# Antibody substitutions against a helix-turn-helix protein

The target is a sigma factor-like helix-turn-helix DNA-binding protein from Haloarculaceae.

Target sequence: MSDIDIDAVLDRAGFDPEESVLTRRQAAVLALRERDLTQSTIADRFGTSRANVASIEASARENVRKARETVAVADAL

Starting antibody Fv, numbered sequentially along each chain: VH: QVHLVQSGAEVKKPGASVKVSCKASGYTFTSYDIHWVRQAPGQRLEWMGWIRPYSGLARYSQKFQDRVTITRDTSASTAYMELSSLRSEDTAVYYCALDLQGRGIWGFPIWGQGTMVTVSS VL: DIVMTQSPDSLAVSLGERATINCKSSQNLFSLLFKKNYLAWYQQKPGQPPKLLFYWASTRASGVPDRFSGSGSGTDFTLTISSLQAEDVAVYYCHQLRPGLDTFGGGTKVEIK

Computed backbone of the complex, before any changes:
Amino acid sequence: MSDIDIDAVLDRAGFDPEESVLTRRQAAVLALRERDLTQSTIADRFGTSRANVASIEASARENVRKARETVAVADAL
Amino acid sequence: QVHLVQSGAEVKKPGASVKVSCKASGYTFTSYDIHWVRQAPGQRLEWMGWIRPYSGLARYSQKFQDRVTITRDTSASTAYMELSSLRSEDTAVYYCALDLQGRGIWGFPIWGQGTMVTVSS
Amino acid sequence: DIVMTQSPDSLAVSLGERATINCKSSQNLFSLLFKKNYLAWYQQKPGQPPKLLFYWASTRASGVPDRFSGSGSGTDFTLTISSLQAEDVAVYYCHQLRPGLDTFGGGTKVEIK
């Protein structure tokens, strides 16, 4: 209950690193943020800095934004 | 025009299995996930699971994991839900529904017409 | 599981009057990624599949009349029909859709008083 099983979360969402613009680490950071974990808590879990988690999150959000734009453009062609 | 058309009503005995089909048309079948939701008479909607037709990957709610199998046939643009070891409490209308998250819609805008499955001795 | 609780279970409203339906989630539905809430509303009439009314709590689905509105955030959400019409007699469901965890509320039956 106190720990989120990230592998189960990603599996339940159908995450496939071979089919996604997100790396597994990016997907994991987004999933944990969606579950109200702070960047510093995520950093402790990953054995890294808060600044690095912030960078991973920013890149992940940008990838999601670009993917949504790509689908919108493709649907309009 | 996007449509989901389901197979017809079924009457089954306890212990049997049922396989409901959901044929999609009007869009690229492999582009969007299909969900299965049931509704027993007078009861709330109950989510059962989903399939990603592109890969065939399926995931199930914990309640149904041991008894439900969701599959698809991409050449027929059809998804299937099979529920085994049927009990009387499985009597319900079974729906397939289309998830259009890739188009920004975070809900189920398109539903099949429903398939009544009656389980009785 | 995320438990969705609707209130009231049923509601009788005079034609042209306001109907208010509440939905409460056992967990926060606000998405930091999308800055919106993982909540949808459906209308269901007898013998028919549900019809999507709102997603992201307050975003109107195609073809939904202006008298319907969705509001709320976090754990508390409201569907409002500002002036009830005869065709609005139905059961209304909220749906939380955090990925892979979908659950529905118990429904609110709206009737003409």

All structures and effects on binding are computed, not measured, and reflect how a predictive model judges the interface.

## Heavy-chain Gly102→Arg; light-chain Lys35→Glu

Does this candidate bind more tightly than the reference, the best design so far and here the starting antibody?

Prediction: Yes, it binds more tightly.

Gly102 in CDR-H3 grazes target Val71, whereas Arg102 makes no lasting contact, nor does either residue at light-chain position 35. The pose shifts: heavy-chain His35 and Trp50 settle against target Arg12, Trp50 also meets target Asp11, and packing on target Gly14 is lost. The benefit may therefore be indirect. Both substitutions carry forward.

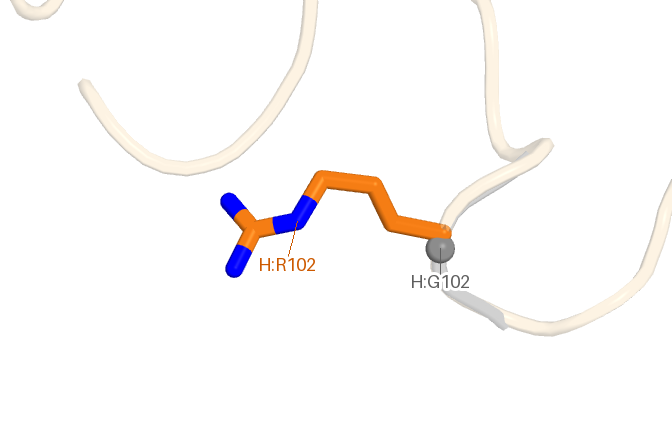
Heavy-chain Gly102→Arg, with the old binder laid onto the new pose, the old side chain gray and the new orange; target residues, blue elsewhere, are too distant to appear. The close-ups each come from a single predicted structure, whose polar contacts are dashed; some don't hold up in repeat predictions, and the text doesn't count them.

## Light-chain Ser31→Arg and Phe34→Gln

How would this pair change the interaction with the target?

Prediction: It would weaken it greatly.

In the reference's CDR-L1, Ser31 hydrogen-bonds to target Glu34 and Phe34 brushes target Arg68. The candidate cannot be placed reliably. Arginine complements glutamate in charge but may be too large here, though either substitution could be responsible.

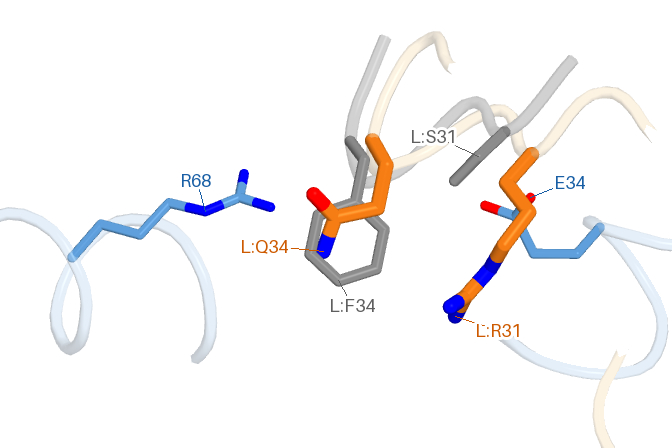
Light-chain Ser31→Arg and Phe34→Gln with target Glu34 and Arg68.

## Light-chain Phe34→Leu and Leu97→Phe

Would these substitutions raise or lower binding relative to the reference?

Prediction: Raise it, most likely by a wide margin.

Before and after, position 34 only skims target Arg68, and position 97 target Arg12. Elsewhere, heavy-chain Gln101 gains a hydrogen bond to the Arg12 backbone and light-chain Pro99 packs against target Val9, while heavy-chain Asp99 loses its salt bridge to Arg12. Phe97 may help shape CDR-L3, but its share is not isolated. Both substitutions join the reference.

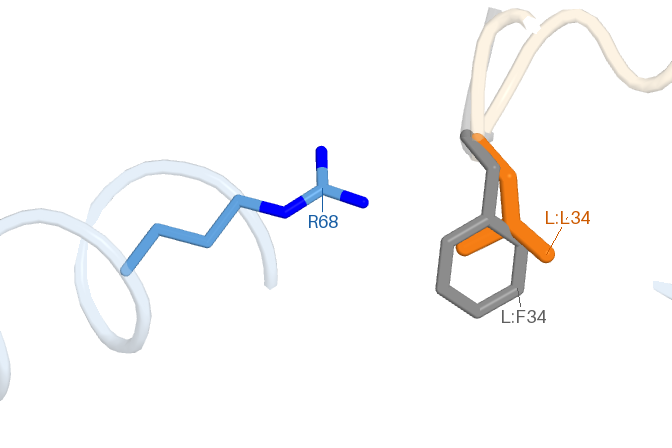
Light-chain Phe34→Leu with target Arg68.

## Heavy-chain His35→Glu; light-chain Gln27→Phe and Pro99→Ile

Does this combination compromise binding?

Prediction: Yes, severely.

In the reference, His35 and Pro99 both rest against target Arg12. Pro99 also meets target Val9 and hydrogen-bonds through its backbone to target Arg35, while Gln27 hardly reaches target Met1. No dependable pose emerges for the candidate, possibly because the fit around Arg12 is disturbed.

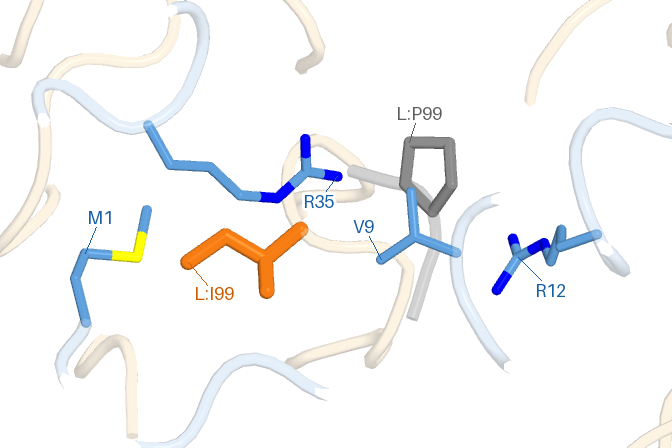
Light-chain Pro99→Ile, overlaid on the reference pose, with target Met1, Val9, Arg12 and Arg35.

## Light-chain Asn28→Ile and Pro99→Ser

Does this pair give the target a stronger partner than the reference?

Prediction: No, a much weaker one.

Asn28 only grazes target Asp36, whereas Pro99 lies against target Val9 and Arg12. The candidate's placement is uncertain. Losing proline's ring, which both packs and restrains the loop, is a plausible cause.

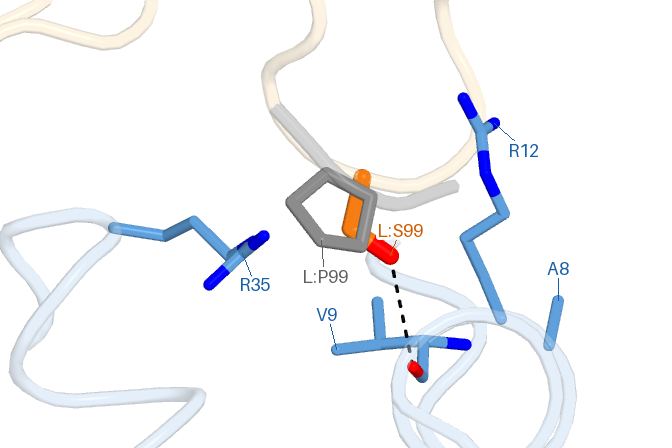
Light-chain Pro99→Ser with target Ala8, Val9, Arg12 and Arg35.

## Heavy-chain Gln101→Gly; light-chain Leu34→Asn and Lys36→Gln

Does this candidate hold the target more tightly than the reference does?

Prediction: Yes, it binds more tightly.

Gly101 gives up glutamine's hydrogen bond to the backbone of target Arg12. Asn34 brushes target Arg68 as leucine does, and position 36 has no stable contact either way. These contacts do not explain the gain. All three substitutions carry forward.

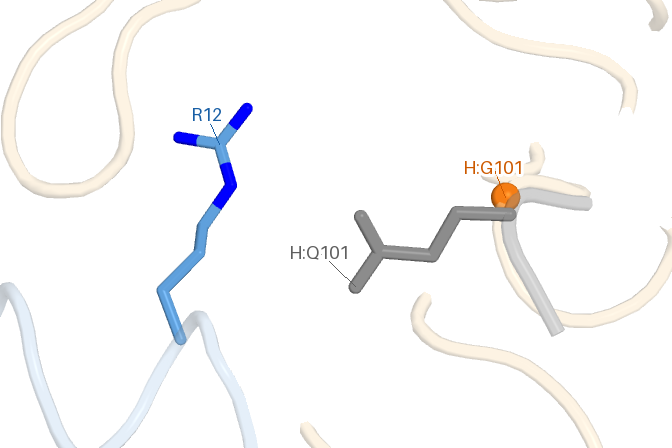
Heavy-chain Gln101→Gly with target Arg12.

## Heavy-chain Arg59→Asp; light-chain Phe97→Tyr and Leu101→Thr

What would these substitutions do to the interaction?

Prediction: They would weaken it sharply.

Arg59 in CDR-H2 lies along target Asp7 and Ala8 and forms a salt bridge with target Asp11. Phe97 and Leu101 make little or no contact. The candidate has no trustworthy pose, but an aspartate facing this acidic helix would plausibly be repelled.

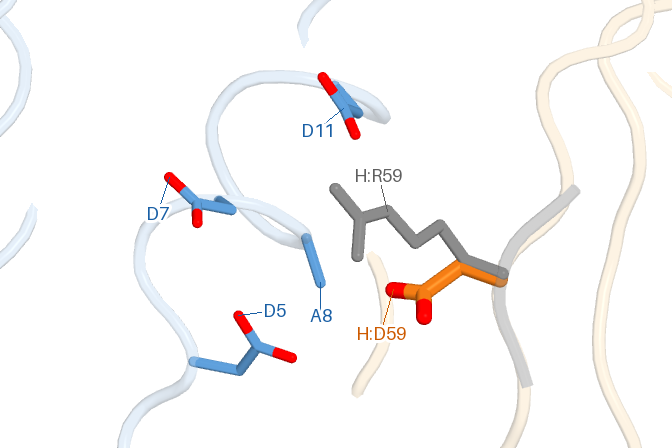
Heavy-chain Arg59→Asp, overlaid on the reference pose, with target Asp5, Asp7, Ala8 and Asp11.

## Light-chain Arg98→Gln and Asp102→Gln

Should binding rise or fall with this CDR-L3 pair?

Prediction: Most likely it falls, and steeply.

Arg98 forms a salt bridge with target Glu34, hydrogen-bonds to its backbone and packs against target Arg35 despite their like charges. Asp102 pairs with target Arg12. The neutral glutamines keep neither salt bridge: Gln98 merely grazes Glu34, and Gln102 has no lasting contact. The pose shifts, drawing heavy-chain His35 and Trp50 off Arg12.

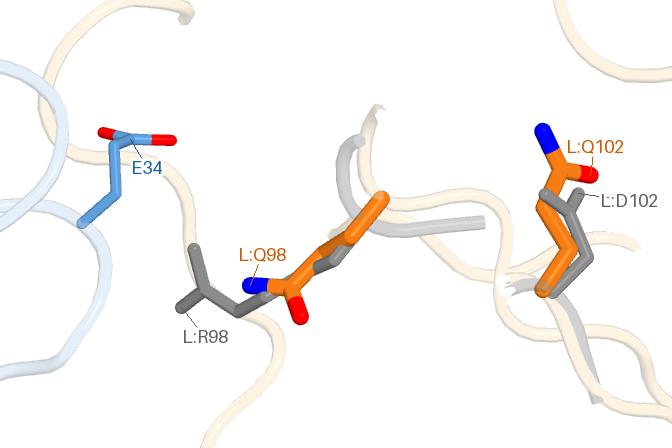
Light-chain Arg98→Gln and Asp102→Gln with target Glu34, the old binder laid onto the new pose.

## Heavy-chain Arg52→Pro; light-chain Leu33→Lys and Arg98→Pro

Do these substitutions compromise binding relative to the reference?

Prediction: Yes, by a large margin.

Arg52 hydrogen-bonds to the backbone of target Asp11 and Arg12, Leu33 nestles against target Leu30 and Glu34, and Arg98 pairs with Glu34. No reliable arrangement is found for the candidate. Proline cannot donate arginine's hydrogen bonds, and lysine brings charge beside nonpolar Leu30, so each change could contribute.

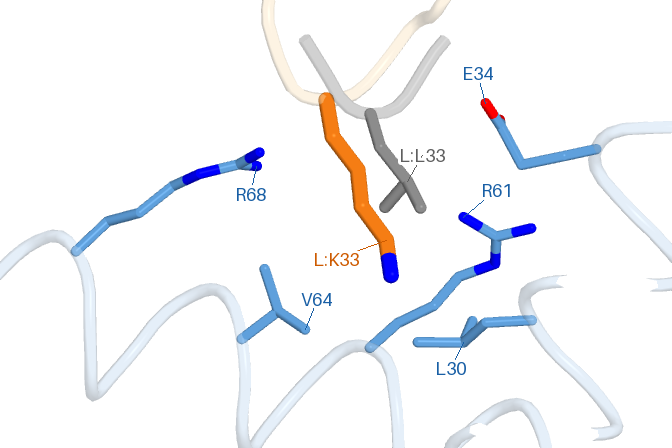
Light-chain Leu33→Lys, overlaid on the reference pose, with target Leu30, Glu34, Arg61, Val64 and Arg68.

## Heavy-chain Trp50→Leu and Asp99→Ser

Is this candidate a stronger partner for the target?

Prediction: No, a far weaker one.

Trp50 lies against target Asp11 and Arg12, while Asp99 scarcely reaches Arg12. The candidate's pose is unresolved. Leucine may offer too little surface to replace the broad aromatic ring, although Asp99→Ser could also matter.

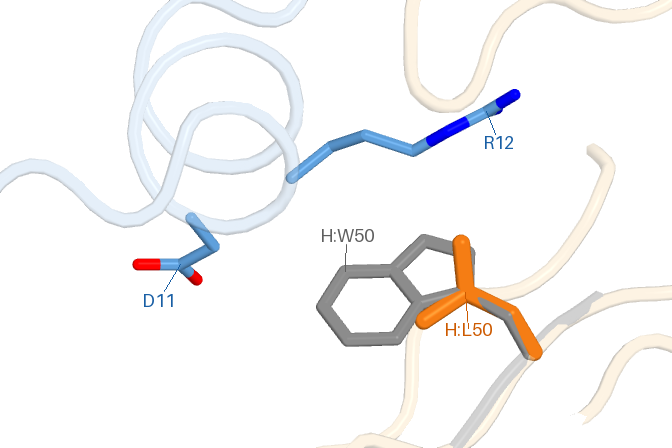
Heavy-chain Trp50→Leu, overlaid on the reference pose, with target Asp11 and Arg12.

## Light-chain Ser31→Gln and Pro99→Leu

Does the antibody bind more tightly with this pair?

Prediction: No; binding is much weaker.

Gln31 touches target Glu34 but lacks serine's hydrogen bond. Leu99 rests on target Arg35, losing proline's backbone hydrogen bond to it and the packing against target Val9 and Arg12. Heavy-chain Arg52 also loses its bond to the Arg12 backbone. Larger side chains seem poor replacements for these compact ones.

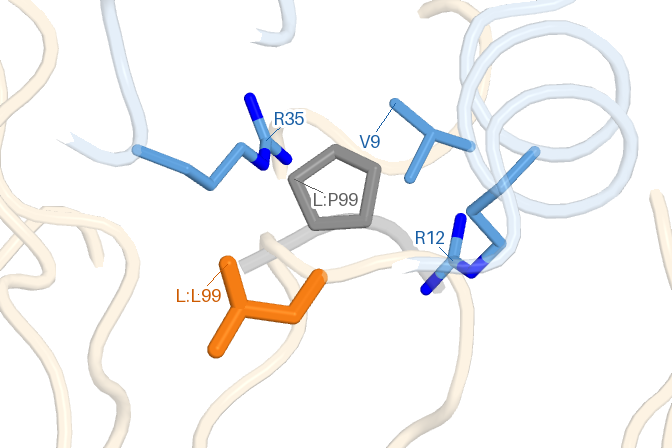
Light-chain Pro99→Leu with target Val9, Arg12 and Arg35.

## Heavy-chain Trp50→Phe and Leu57→Arg

How would these CDR-H2 substitutions alter the interaction?

Prediction: They would weaken it.

Phe50 keeps tryptophan's packing against target Asp11 and Arg12. Arg57 keeps leucine's contact with Asp11 and adds a salt bridge, so the contacts alone do not account for the decline. The smaller ring may cover the site less fully, or Arg57 may crowd the positive charge of heavy-chain Arg59.

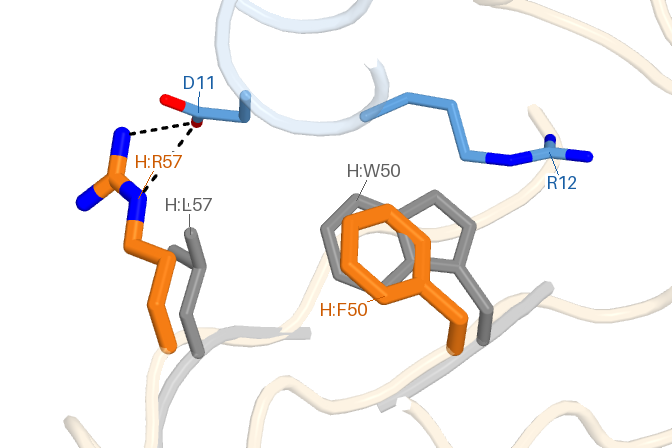
Heavy-chain Trp50→Phe and Leu57→Arg with target Asp11 and Arg12.

## Heavy-chain Arg59→Ser; light-chain Phe97→Met

Would this pair be expected to raise or lower binding?

Prediction: Lower it greatly, most likely.

Ser59 touches target Arg12, giving up arginine's salt bridge to target Asp11, and Met97 loses phenylalanine's faint contact with Arg12. The antibody moves, taking heavy-chain His35 and Trp50 off Arg12. New contacts with target Ala13, Gly14 and Asp36 apparently do not compensate.

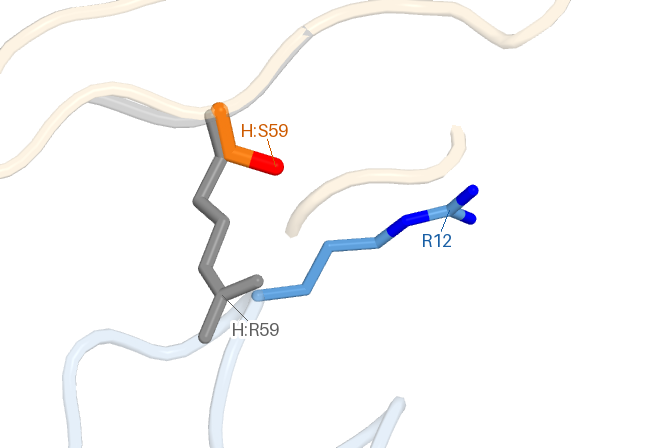
Heavy-chain Arg59→Ser with target Arg12, the old binder laid onto the new pose.

## Heavy-chain His35→Tyr; light-chain Arg98→Ser

Is binding compromised in this candidate?

Prediction: Yes, heavily.

The reference sets His35 against target Arg12 and Arg98 against target Glu34 and Arg35. The candidate cannot be positioned with confidence. Serine cannot supply the salt bridge to Glu34, and tyrosine may fit poorly beside Arg12.

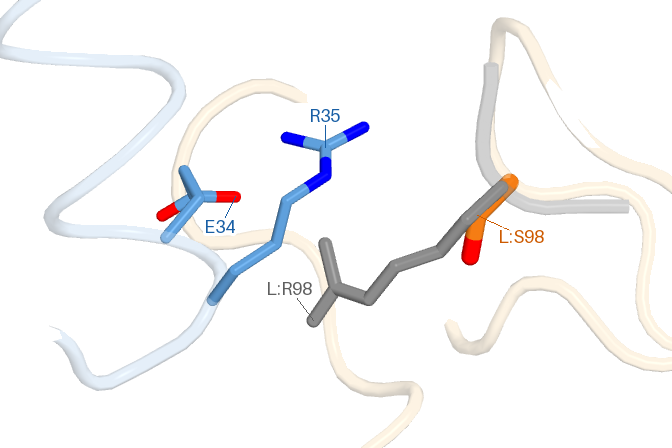
Light-chain Arg98→Ser, overlaid on the reference pose, with target Glu34 and Arg35.

## Heavy-chain Arg102→Tyr; light-chain Phe97→Gln and Leu101→Val

Do these substitutions give the target a stronger partner?

Prediction: No, a much weaker one.

Tyr102 grazes target Val71 and Val101 packs against target Arg12, where their predecessors make no stable contact. Gln97, however, loses touch with Arg12, as do heavy-chain His35 and Trp50 in the shifted pose. Phe97 may support the reference arrangement indirectly.

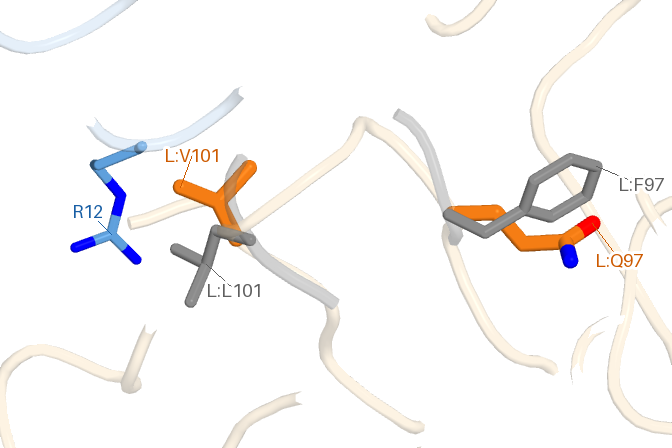
Light-chain Leu101→Val and Phe97→Gln with target Arg12, the old binder laid onto the new pose.

## Light-chain Leu32→Trp and Gly100→Met

Does this candidate bind more tightly than the reference?

Prediction: No; binding is weaker.

Trp32 keeps the backbone hydrogen bond to target Glu34, adds a side-chain bond, and packs against target Leu30, Glu34 and Arg61. Met100 presses on target Ala8 and Val9, which glycine only skims, while light-chain Pro99 loses Val9. The added contacts do not explain a decline; disturbing Pro99 might.

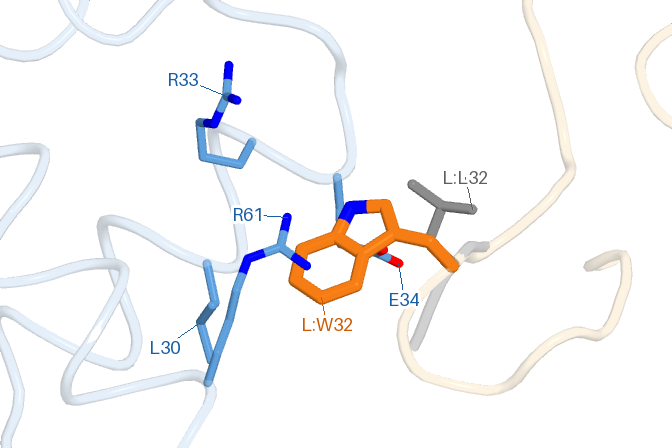
Light-chain Leu32→Trp with target Leu30, Arg33, Glu34 and Arg61.

## Heavy-chain Asp33→Asn; light-chain Phe97→Asn

How would this pair affect the interaction?

Prediction: It would weaken it greatly.

Asp33 has no lasting contact, and both asparagines, like Phe97, only brush target Arg12. Yet heavy-chain His35 leaves Arg12, and heavy-chain Arg52 loses its hydrogen bonds to the target backbone. The lost charge or ring may help hold those side chains in place.

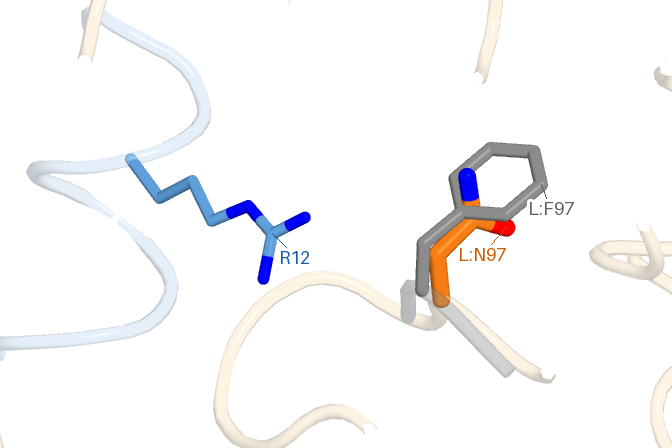
Light-chain Phe97→Asn with target Arg12.

## Heavy-chain Asp99→Asn; light-chain Gly100→Ile and Asp102→Tyr

Would this combination raise or lower binding relative to the reference?

Prediction: Lower it, most likely by a lot.

Tyr102 forfeits the salt bridge to target Arg12, and Asn99 loses aspartate's slight contact there. Ile100 packs against Arg12, which glycine only grazes, but the pose shifts and heavy-chain His35 and Trp50 let go of it. Removing negative charge around this arginine, or crowding it, could be responsible.

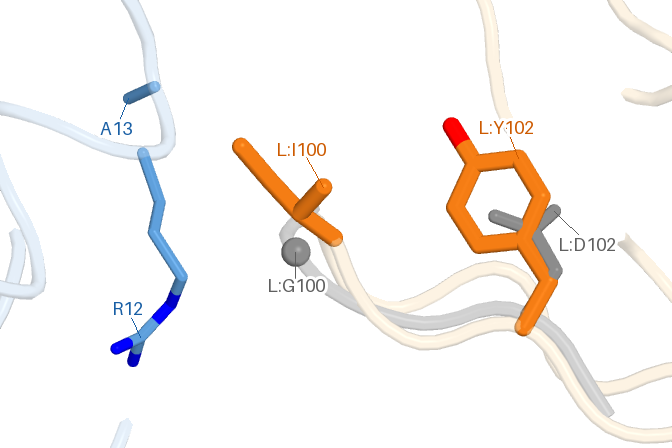
Light-chain Gly100→Ile and Asp102→Tyr with target Arg12 and Ala13, the old binder laid onto the new pose.

## The overall best design

Final sequence: VH: QVHLVQSGAEVKKPGASVKVSCKASGYTFTSYDIHWVRQAPGQRLEWMGWIRPYSGLARYSQKFQDRVTITRDTSASTAYMELSSLRSEDTAVYYCALDLGRRGIWGFPIWGQGTMVTVSS VL: DIVMTQSPDSLAVSLGERATINCKSSQNLFSLLNEQNYLAWYQQKPGQPPKLLFYWASTRASGVPDRFSGSGSGTDFTLTISSLQAEDVAVYYCHQFRPGLDTFGGGTKVEIK

This design carries heavy-chain Gln101→Gly and Gly102→Arg, with light-chain Phe34→Asn, Lys35→Glu, Lys36→Gln and Leu97→Phe. Its interface is modelled with confidence, and its predicted binding is far better than the starting antibody's.

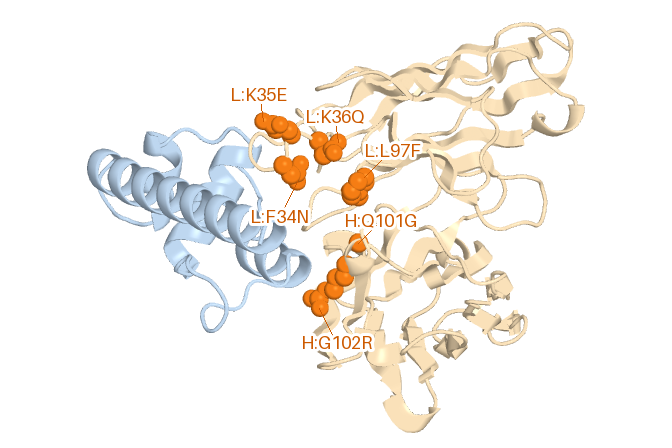
The final complex, target pale blue and binder pale orange, with side chains that differ from the start as orange spheres.

## What this target wants

The predictions favor a binder that holds two patches, although grouped substitutions leave each residue's importance an inference. Around target Asp11 and Arg12, they favor rings at heavy-chain His35 and Trp50, a hydrogen-bond donor at heavy-chain Arg52, and complementary charges at heavy-chain Arg59 and light-chain Asp102. Around target Glu34, they favor the light chain's small polar Ser31, nonpolar Leu33 and positive Arg98. Light-chain Pro99 spans the two patches.

Predicted gains come from positions with little or no direct contact in the final design. Among them, light-chain Phe97 appears worth keeping, since every candidate replacing it fares far worse. The predictions disfavor removing the final design's salt bridges, shrinking heavy-chain Trp50, replacing light-chain Pro99, or adding bulk at light-chain positions 31, 32 and 100 simply to gain contact.